Designing a minibinder against LolA

The surface this binder covers is a broad, largely hydrophobic face of β-strands, bordered by helical segments and by loops bearing aromatic and charged side chains. It belongs to LolA, the outer membrane lipoprotein carrier protein, from Spirochaetales. The binder has 63 residues and forms two helices.

Target sequence: MTFILLLLLAGLYTVAAQETAEKYFDRISEYYGSVNDYEGDLVISRGDLEQKARVSYKNPNMLRLDFTSPEGQVLVVNNEKLELYLPVYRVSFIQPIGNHSDTALANMANAQGLKLMKQNYSIGYVSGPAPVPLESGSEEIVTKLKLHWRSSSEGFRELTMSIGDNNLIRRIEGLTTGMEKIDFDFINLEINKGIPDARFDYKSPPEGNTIENFLFEPES

Starting binder: MAAFLELFSHFSKIEDKLRDIKEDYKKNGDDEDDEEEIIKELKKKIDSPKEEFKKFLKKEKKQ

Folding the sequences together gives this model.
Amino acid sequence: MTFILLLLLAGLYTVAAQETAEKYFDRISEYYGSVNDYEGDLVISRGDLEQKARVSYKNPNMLRLDFTSPEGQVLVVNNEKLELYLPVYRVSFIQPIGNHSDTALANMANAQGLKLMKQNYSIGYVSGPAPVPLESGSEEIVTKLKLHWRSSSEGFRELTMSIGDNNLIRRIEGLTTGMEKIDFDFINLEINKGIPDARFDYKSPPEGNTIENFLFEPES
Amino acid sequence: MAAFLELFSHFSKIEDKLRDIKEDYKKNGDDEDDEEEIIKELKKKIDSPKEEFKKFLKKEKKQ
């Protein structure tokens, strides 16, 4: 009798403890609603190329990457423009941004942008809801989600999201439509530091070449 | 988040085109860095990546 009851209780615990991947993703998206800003390190990996930057974000749409590799490369997004400076080529890419024209860019790195991903990607666990090491030998414990595009109009066929026990995205591993891997590592993020708007002001060196409207043409 | 990831995929395509143009100039025996010529060649080739990114933005607007 006692042994049979313990087996039944163990079975009930297993069933009751599981949260669906979509519900878990919803909780993470809601948590990002409490993040007004963050700062930390970002590593972007593609093939043999690795780029390293200091990342600063401020809600709703301000972003700055100060690259240490390649040194002097800068990406800034603010209310007026997106600017990418490539020092290797001494070229600046500038995209003027209208205050009211592009919801996707306005929600690029916030909670609303995460919620929109559910519409475009199916969401499941890689191997279940139980936390696992980020990678073999890592002391970092993460929950891994697998996202699959719902249609070929998305830029990525698959994404694997690793989410830390602090509810922040630690890693995104993306597989493009061209079958290329692009990986993003968010490291040591600190949230809600009160980052001033001026952090997102940037002007590339004036002696370089400039390419404007490289993402879209402004509407009149 | 999808726009963030797509933006970096787009940057990668541009950087690949710049690298390929620069390597072609080196193979042709140019001994100087012709930044203006490299950028001129990129401008001819940037319409395809731009068209793809515009399709992504248009889809996101409908949502």

All structures and binding outcomes here come from computation, and none is measured. Each variant mutates the incumbent, the best binder so far.

1. Q: What does p.His10Tyr do in helix 1? A: It is predicted to boost binding and becomes the incumbent. Both rings rest against target Phe214 and Leu215, but tyrosine adds a hydrogen bond to the Phe214 backbone, a plausible source of the gain. Elsewhere, binder Glu15 gains a hydrogen bond to target Gln51, while binder Ser12 loses one to target Arg46.

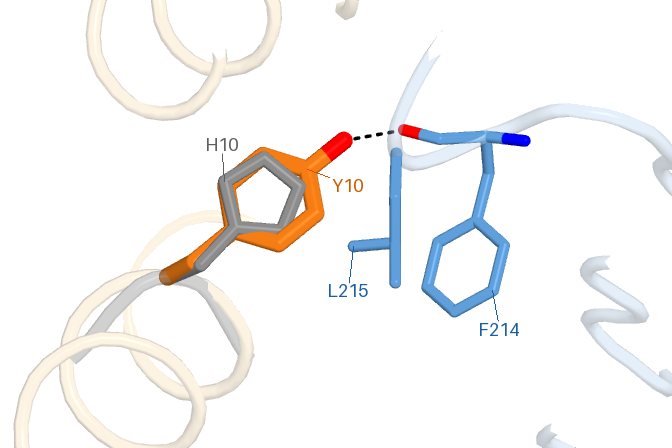
Mutation p.His10Tyr, with the old side chain in gray, the new one in orange, and target Phe214 and Leu215 in blue. Only one of the repeated predictions is pictured each time, with dashes for its possible hydrogen bonds; the text counts only contacts that most of the models share.

2. Q: How does p.Ser12Phe fare in the same helix? A: Predicted affinity is higher, and the mutation is kept. Serine reaches only target Arg46, whereas phenylalanine also meets Ile44, Gln51 and Ile182. The ring probably covers nonpolar strand surface that serine is too small to reach.

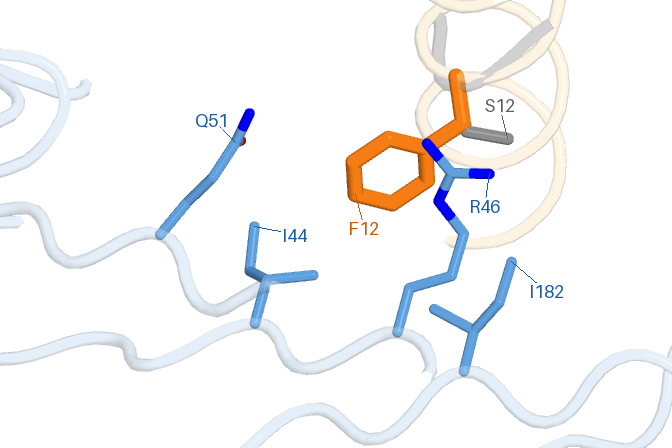
Mutation p.Ser12Phe with target Ile44, Arg46, Gln51 and Ile182.

3. Q: What follows from p.Met1Ser at the N-terminus? A: It is predicted to be tolerated, with little change, so the incumbent stays. Methionine's contacts with target Leu114, Met117 and Ile172 give way to Gly113 and Leu116, and a backbone hydrogen bond moves from target Met108 to Gly113. The terminus seems able to settle in more than one way.

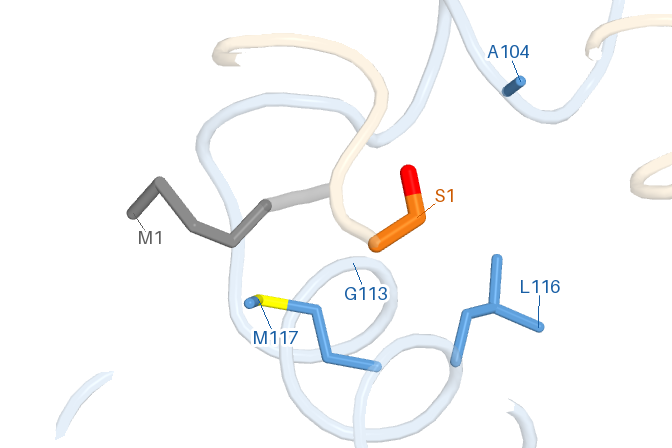
Mutation p.Met1Ser near target Gly113, Leu116 and Met117, with the old binder overlaid on the new pose.

4. Q: What about p.Ala2Ile + p.Ser9Lys + p.Ile14Leu + p.Ile39Val, spanning both helices? A: This variant is predicted to bind better, and all four mutations carry forward. Binder Ile2 extends beyond target Met117 to Tyr121 and Phe156. Binder Lys9 keeps target Phe156, adds Thr176 and Ile182, and hydrogen-bonds to the Gly155 backbone. Positions 14 and 39 retain their partners. The longer reach at 2 and 9 may explain the gain, though no mutation is tested alone.

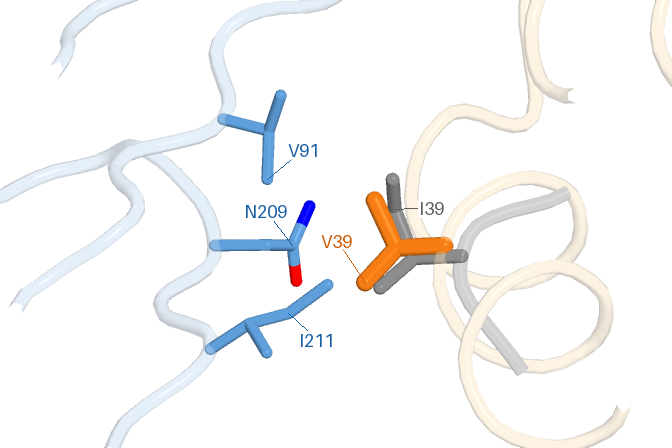
Mutation p.Ile39Val with target Val91, Asn209 and Ile211.

5. Q: How does p.Phe8Trp + p.Glu15Val + p.Arg19Phe + p.Ile46Arg compare? A: It is expected to be a much weaker binder and is dropped. Binder Phe8 nestles among target strand residues Ile44, Leu65, Phe67, Leu75 and Phe184, and tryptophan loses Leu75. Binder Val15 cannot keep the hydrogen bond to target Gln51, while positions 19 and 46 gain no substantial contact. A poorer ring fit and the missing bond may both contribute.

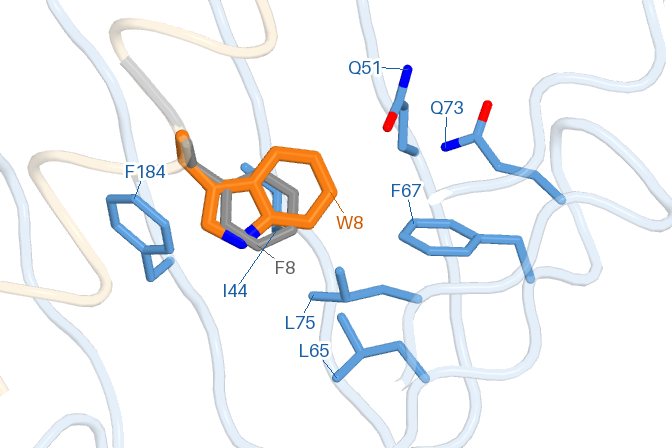
Mutation p.Phe8Trp among target Ile44, Leu65, Phe67, Leu75 and Phe184.

6. Q: What does the charge reversal p.Lys54Glu do in helix 2? A: Predicted affinity is essentially unchanged, and the incumbent keeps lysine. Either side chain lies against target Phe216, and glutamate adds a hydrogen bond to the target's Glu217 backbone without evident benefit. The sign of the charge appears to matter little here.

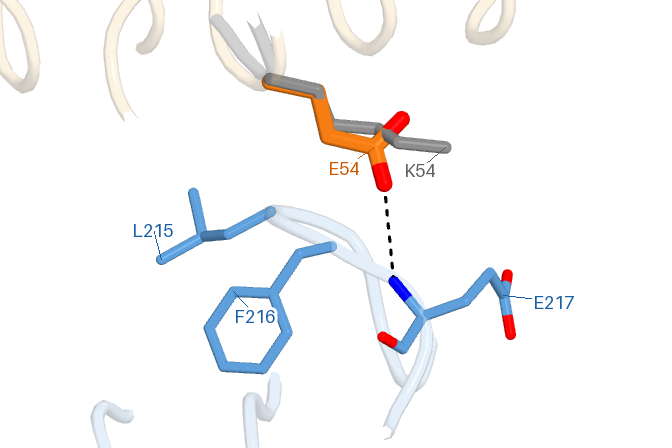
Mutation p.Lys54Glu beside target Leu215, Phe216 and Glu217.

7. Q: What comes of p.Ala3Ile + p.Phe8Leu + p.Leu14Ile + p.Leu18Trp, all in helix 1? A: The set is predicted to be severely damaging and is not kept. Binder Leu8 retains only target Phe184 from the cluster around the original ring. Position 3 adds target Leu105, position 14 keeps its partners, and position 18 trades target Phe93 for Val91. Underfilled space at position 8 is a likely contributor.

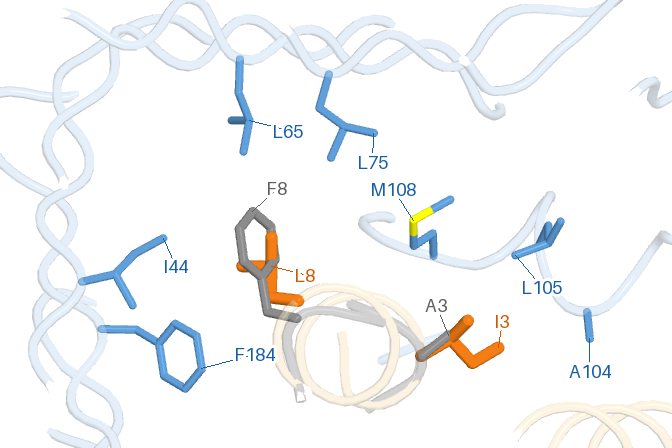
Mutations p.Phe8Leu + p.Ala3Ile with target Ile44, Leu65, Leu75, Leu105 and Phe184.

8. Q: How does p.Ile46Phe in helix 2 turn out? A: Predicted affinity is far lower, so isoleucine stays. Isoleucine only grazes target Ile211 and Phe214. Phenylalanine engages both, but binder Leu42 loses its contact with Ile211. The ring may crowd its neighbour, although the contacts hardly explain so large a drop.

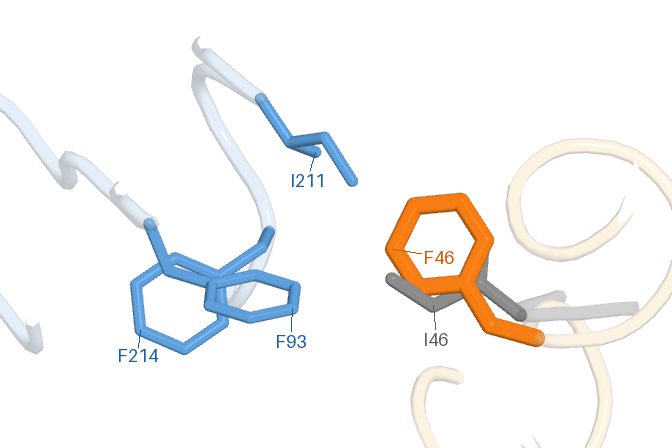
Mutation p.Ile46Phe near target Phe93, Ile211 and Phe214.

9. Q: What is the effect of p.Met1Val + p.Glu36Asn + p.Lys54Ile + p.Phe56Tyr? A: It is predicted to diminish binding sharply, and the incumbent stands. Binder positions 1, 54 and 56 let go of target Ile172, Phe216 and Ala104, respectively, and binder Lys50 loses its hydrogen bond to the target's Asn213 backbone. These scattered losses apparently outweigh a new hydrogen bond from binder Asn36 to target Asn209.

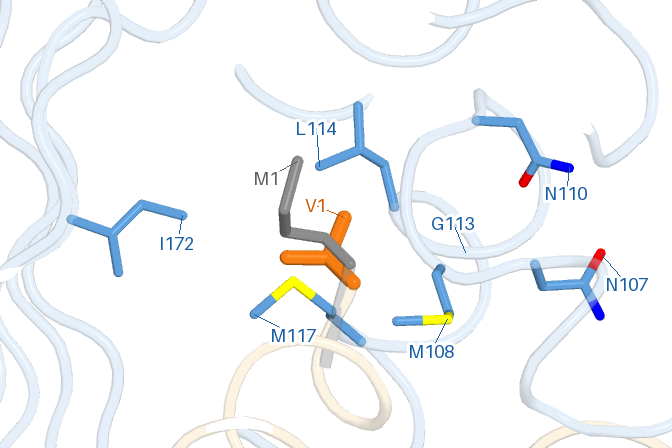
Mutation p.Met1Val with target Asn107, Leu114, Met117 and Ile172.

10. Q: Where does p.Asp16Ala + p.Glu36Leu + p.Val39Ile + p.Lys54Leu lead? A: The variant is predicted to bind much worse and is discarded. Alanine removes the salt bridge to target Arg46, and binder Leu54 merely brushes target Phe216. Position 36 remains marginal, and 39 keeps its partners. The lost charge pair is a reasonable suspect, but it is not isolated.

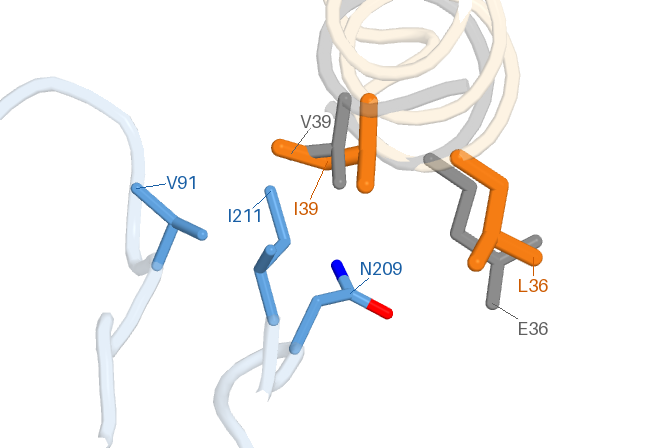
Mutations p.Val39Ile + p.Glu36Leu beside target Val91, Asn209 and Ile211.

11. Q: What happens with p.Lys59Tyr, late in helix 2? A: A weaker binder is expected, so lysine stays. Lysine hydrogen-bonds to target Ser153 and forms a salt bridge with Glu154. Tyrosine touches target Asn120 and hydrogen-bonds to Glu154, but a neutral hydroxyl probably suits this acidic spot less well than a positive charge.

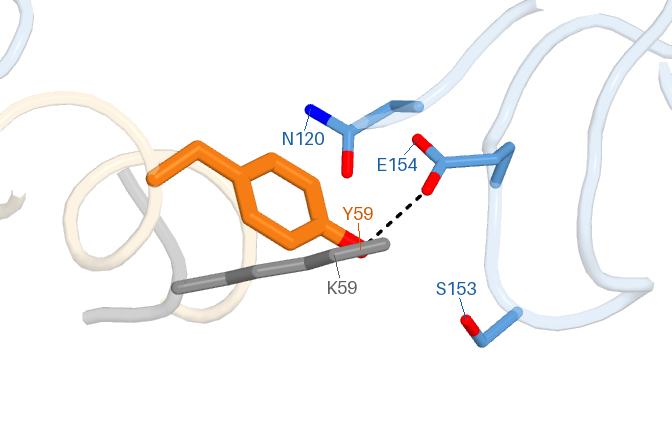
Mutation p.Lys59Tyr near target Asn120, Ser153 and Glu154, with the old binder overlaid on the new pose.

12. Q: How does p.Met1Ala + p.Phe8Tyr + p.Asp16Ala + p.Lys22Met perform? A: Predicted affinity is much lower, and nothing carries forward. Binder Tyr8 hydrogen-bonds to target Gln51 but loses Leu65 and Leu75, suggesting that a hydroxyl suits this greasy cluster poorly. The alanines give up target Met117, Ile172 and the Arg46 salt bridge. Closer contact between binder Met22 and target Tyr89 does not compensate.

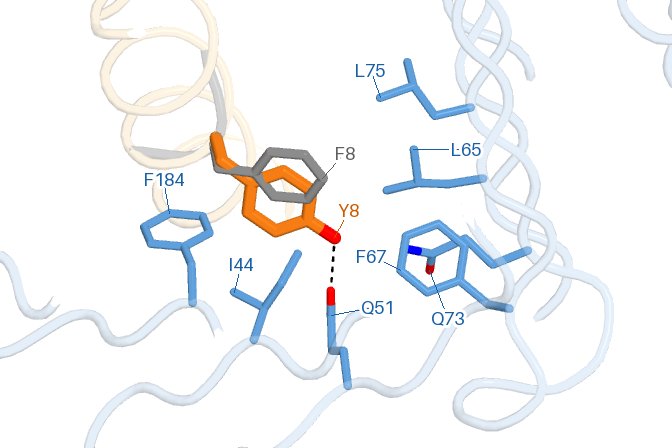
Mutation p.Phe8Tyr among target Gln51, Leu65, Phe67 and Leu75.

13. Q: What results from p.Lys9Leu + p.Phe12His + p.Glu35Ile + p.Lys59Asn? A: The combination is predicted to be highly damaging and is set aside. Binder His12 hydrogen-bonds to target Arg46 and Gln51 but leaves Ile44 and Ile182. Position 9 loses its bond to target Gly155, and positions 35 and 59 lose salt bridges to target Arg90 and Glu154. Both nonpolar and polar losses could matter.

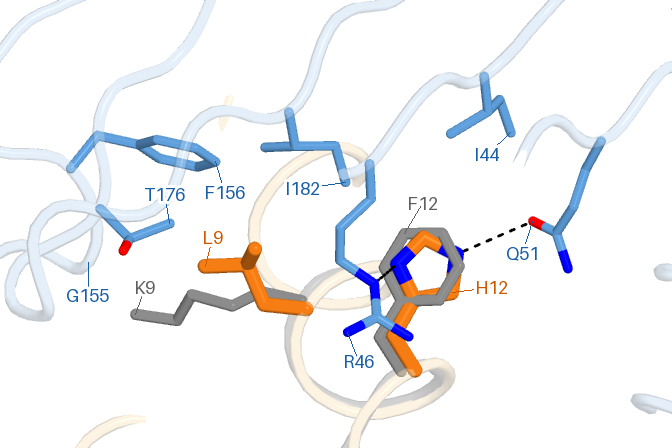
Mutations p.Lys9Leu + p.Phe12His with target Ile44, Arg46, Gln51, Gly155 and Ile182.

14. Q: What does p.Leu5Phe + p.Lys9Tyr + p.Phe11Ile + p.Arg19Leu do in helix 1? A: It is predicted to bind far worse, leaving the incumbent in place. Binder Ile11 keeps target Leu84 but loses Leu75 and Phe214, perhaps because it cannot span strand and loop as the ring does. Position 5 swaps target Leu159 for Phe186, and position 9 shifts its hydrogen bond from target Gly155 to Thr177. Binder Leu19 removes a positive charge near target Arg46, but any relief is outweighed.

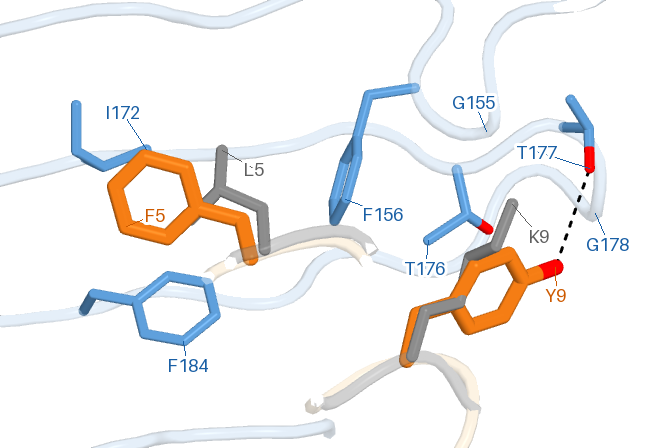
Mutations p.Lys9Tyr + p.Leu5Phe near target Gly155, Phe156, Thr177 and Phe184.

15. Q: How does p.Leu5Val + p.Phe12Gln + p.Glu15Leu + p.Gln63Asn fare? A: It is predicted to diminish binding greatly and is not adopted. Binder Val5 falls short of target Leu159, binder Gln12 loses target Ile44 and Ile182, and binder Leu15 cannot hydrogen-bond to target Gln51. Position 63 moves its hydrogen bond from target Asn120 to Gln119. Thinner coverage of the strands plausibly contributes.

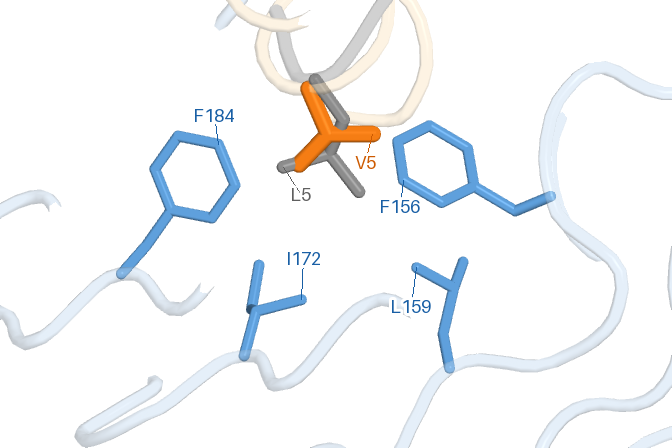
Mutation p.Leu5Val with target Phe156, Leu159, Ile172 and Phe184.

The best design is variant 4, carrying p.Ala2Ile + p.Ser9Lys + p.His10Tyr + p.Ser12Phe + p.Ile14Leu + p.Ile39Val. It is predicted to bind far better than the starting binder, and its interface is modelled with confidence.

Final binder: MIAFLELFKYFFKLEDKLRDIKEDYKKNGDDEDDEEEIVKELKKKIDSPKEEFKKFLKKEKKQ

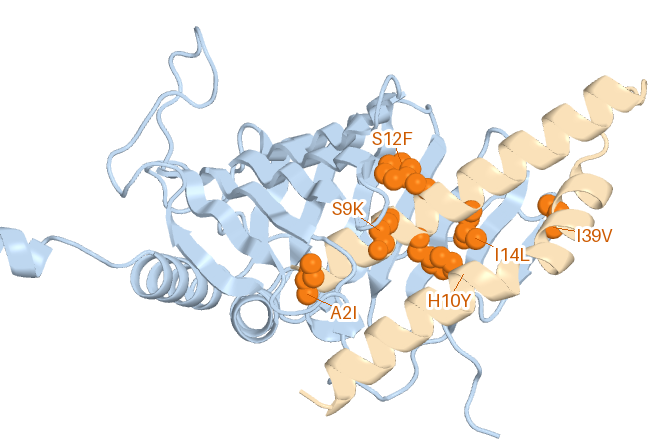
The whole final complex, with the target pale blue, the binder pale orange and side chains that differ from the start as orange spheres.

The predictions favor a hydrophobic face on helix 1, with binder Phe4, Leu5, Phe8, Phe11 and Phe12 covering LolA's strands. Single mutations support phenylalanine at 12 and tyrosine at 10, whereas binder Ile2 and Lys9 are supported only as part of a group. Around this core, the predictions favor complementary charges: binder Lys59 against target Glu154 and, less certainly, binder Asp16 and Glu35 against target Arg46 and Arg90. Serine at 1 and glutamate at 54 are predicted to be tolerated. The predictions argue against phenylalanine at binder position 46 and tyrosine at 59 and, from combined mutations only, against replacing Phe8, shrinking Phe11 or making position 12 polar, even when a new hydrogen bond results.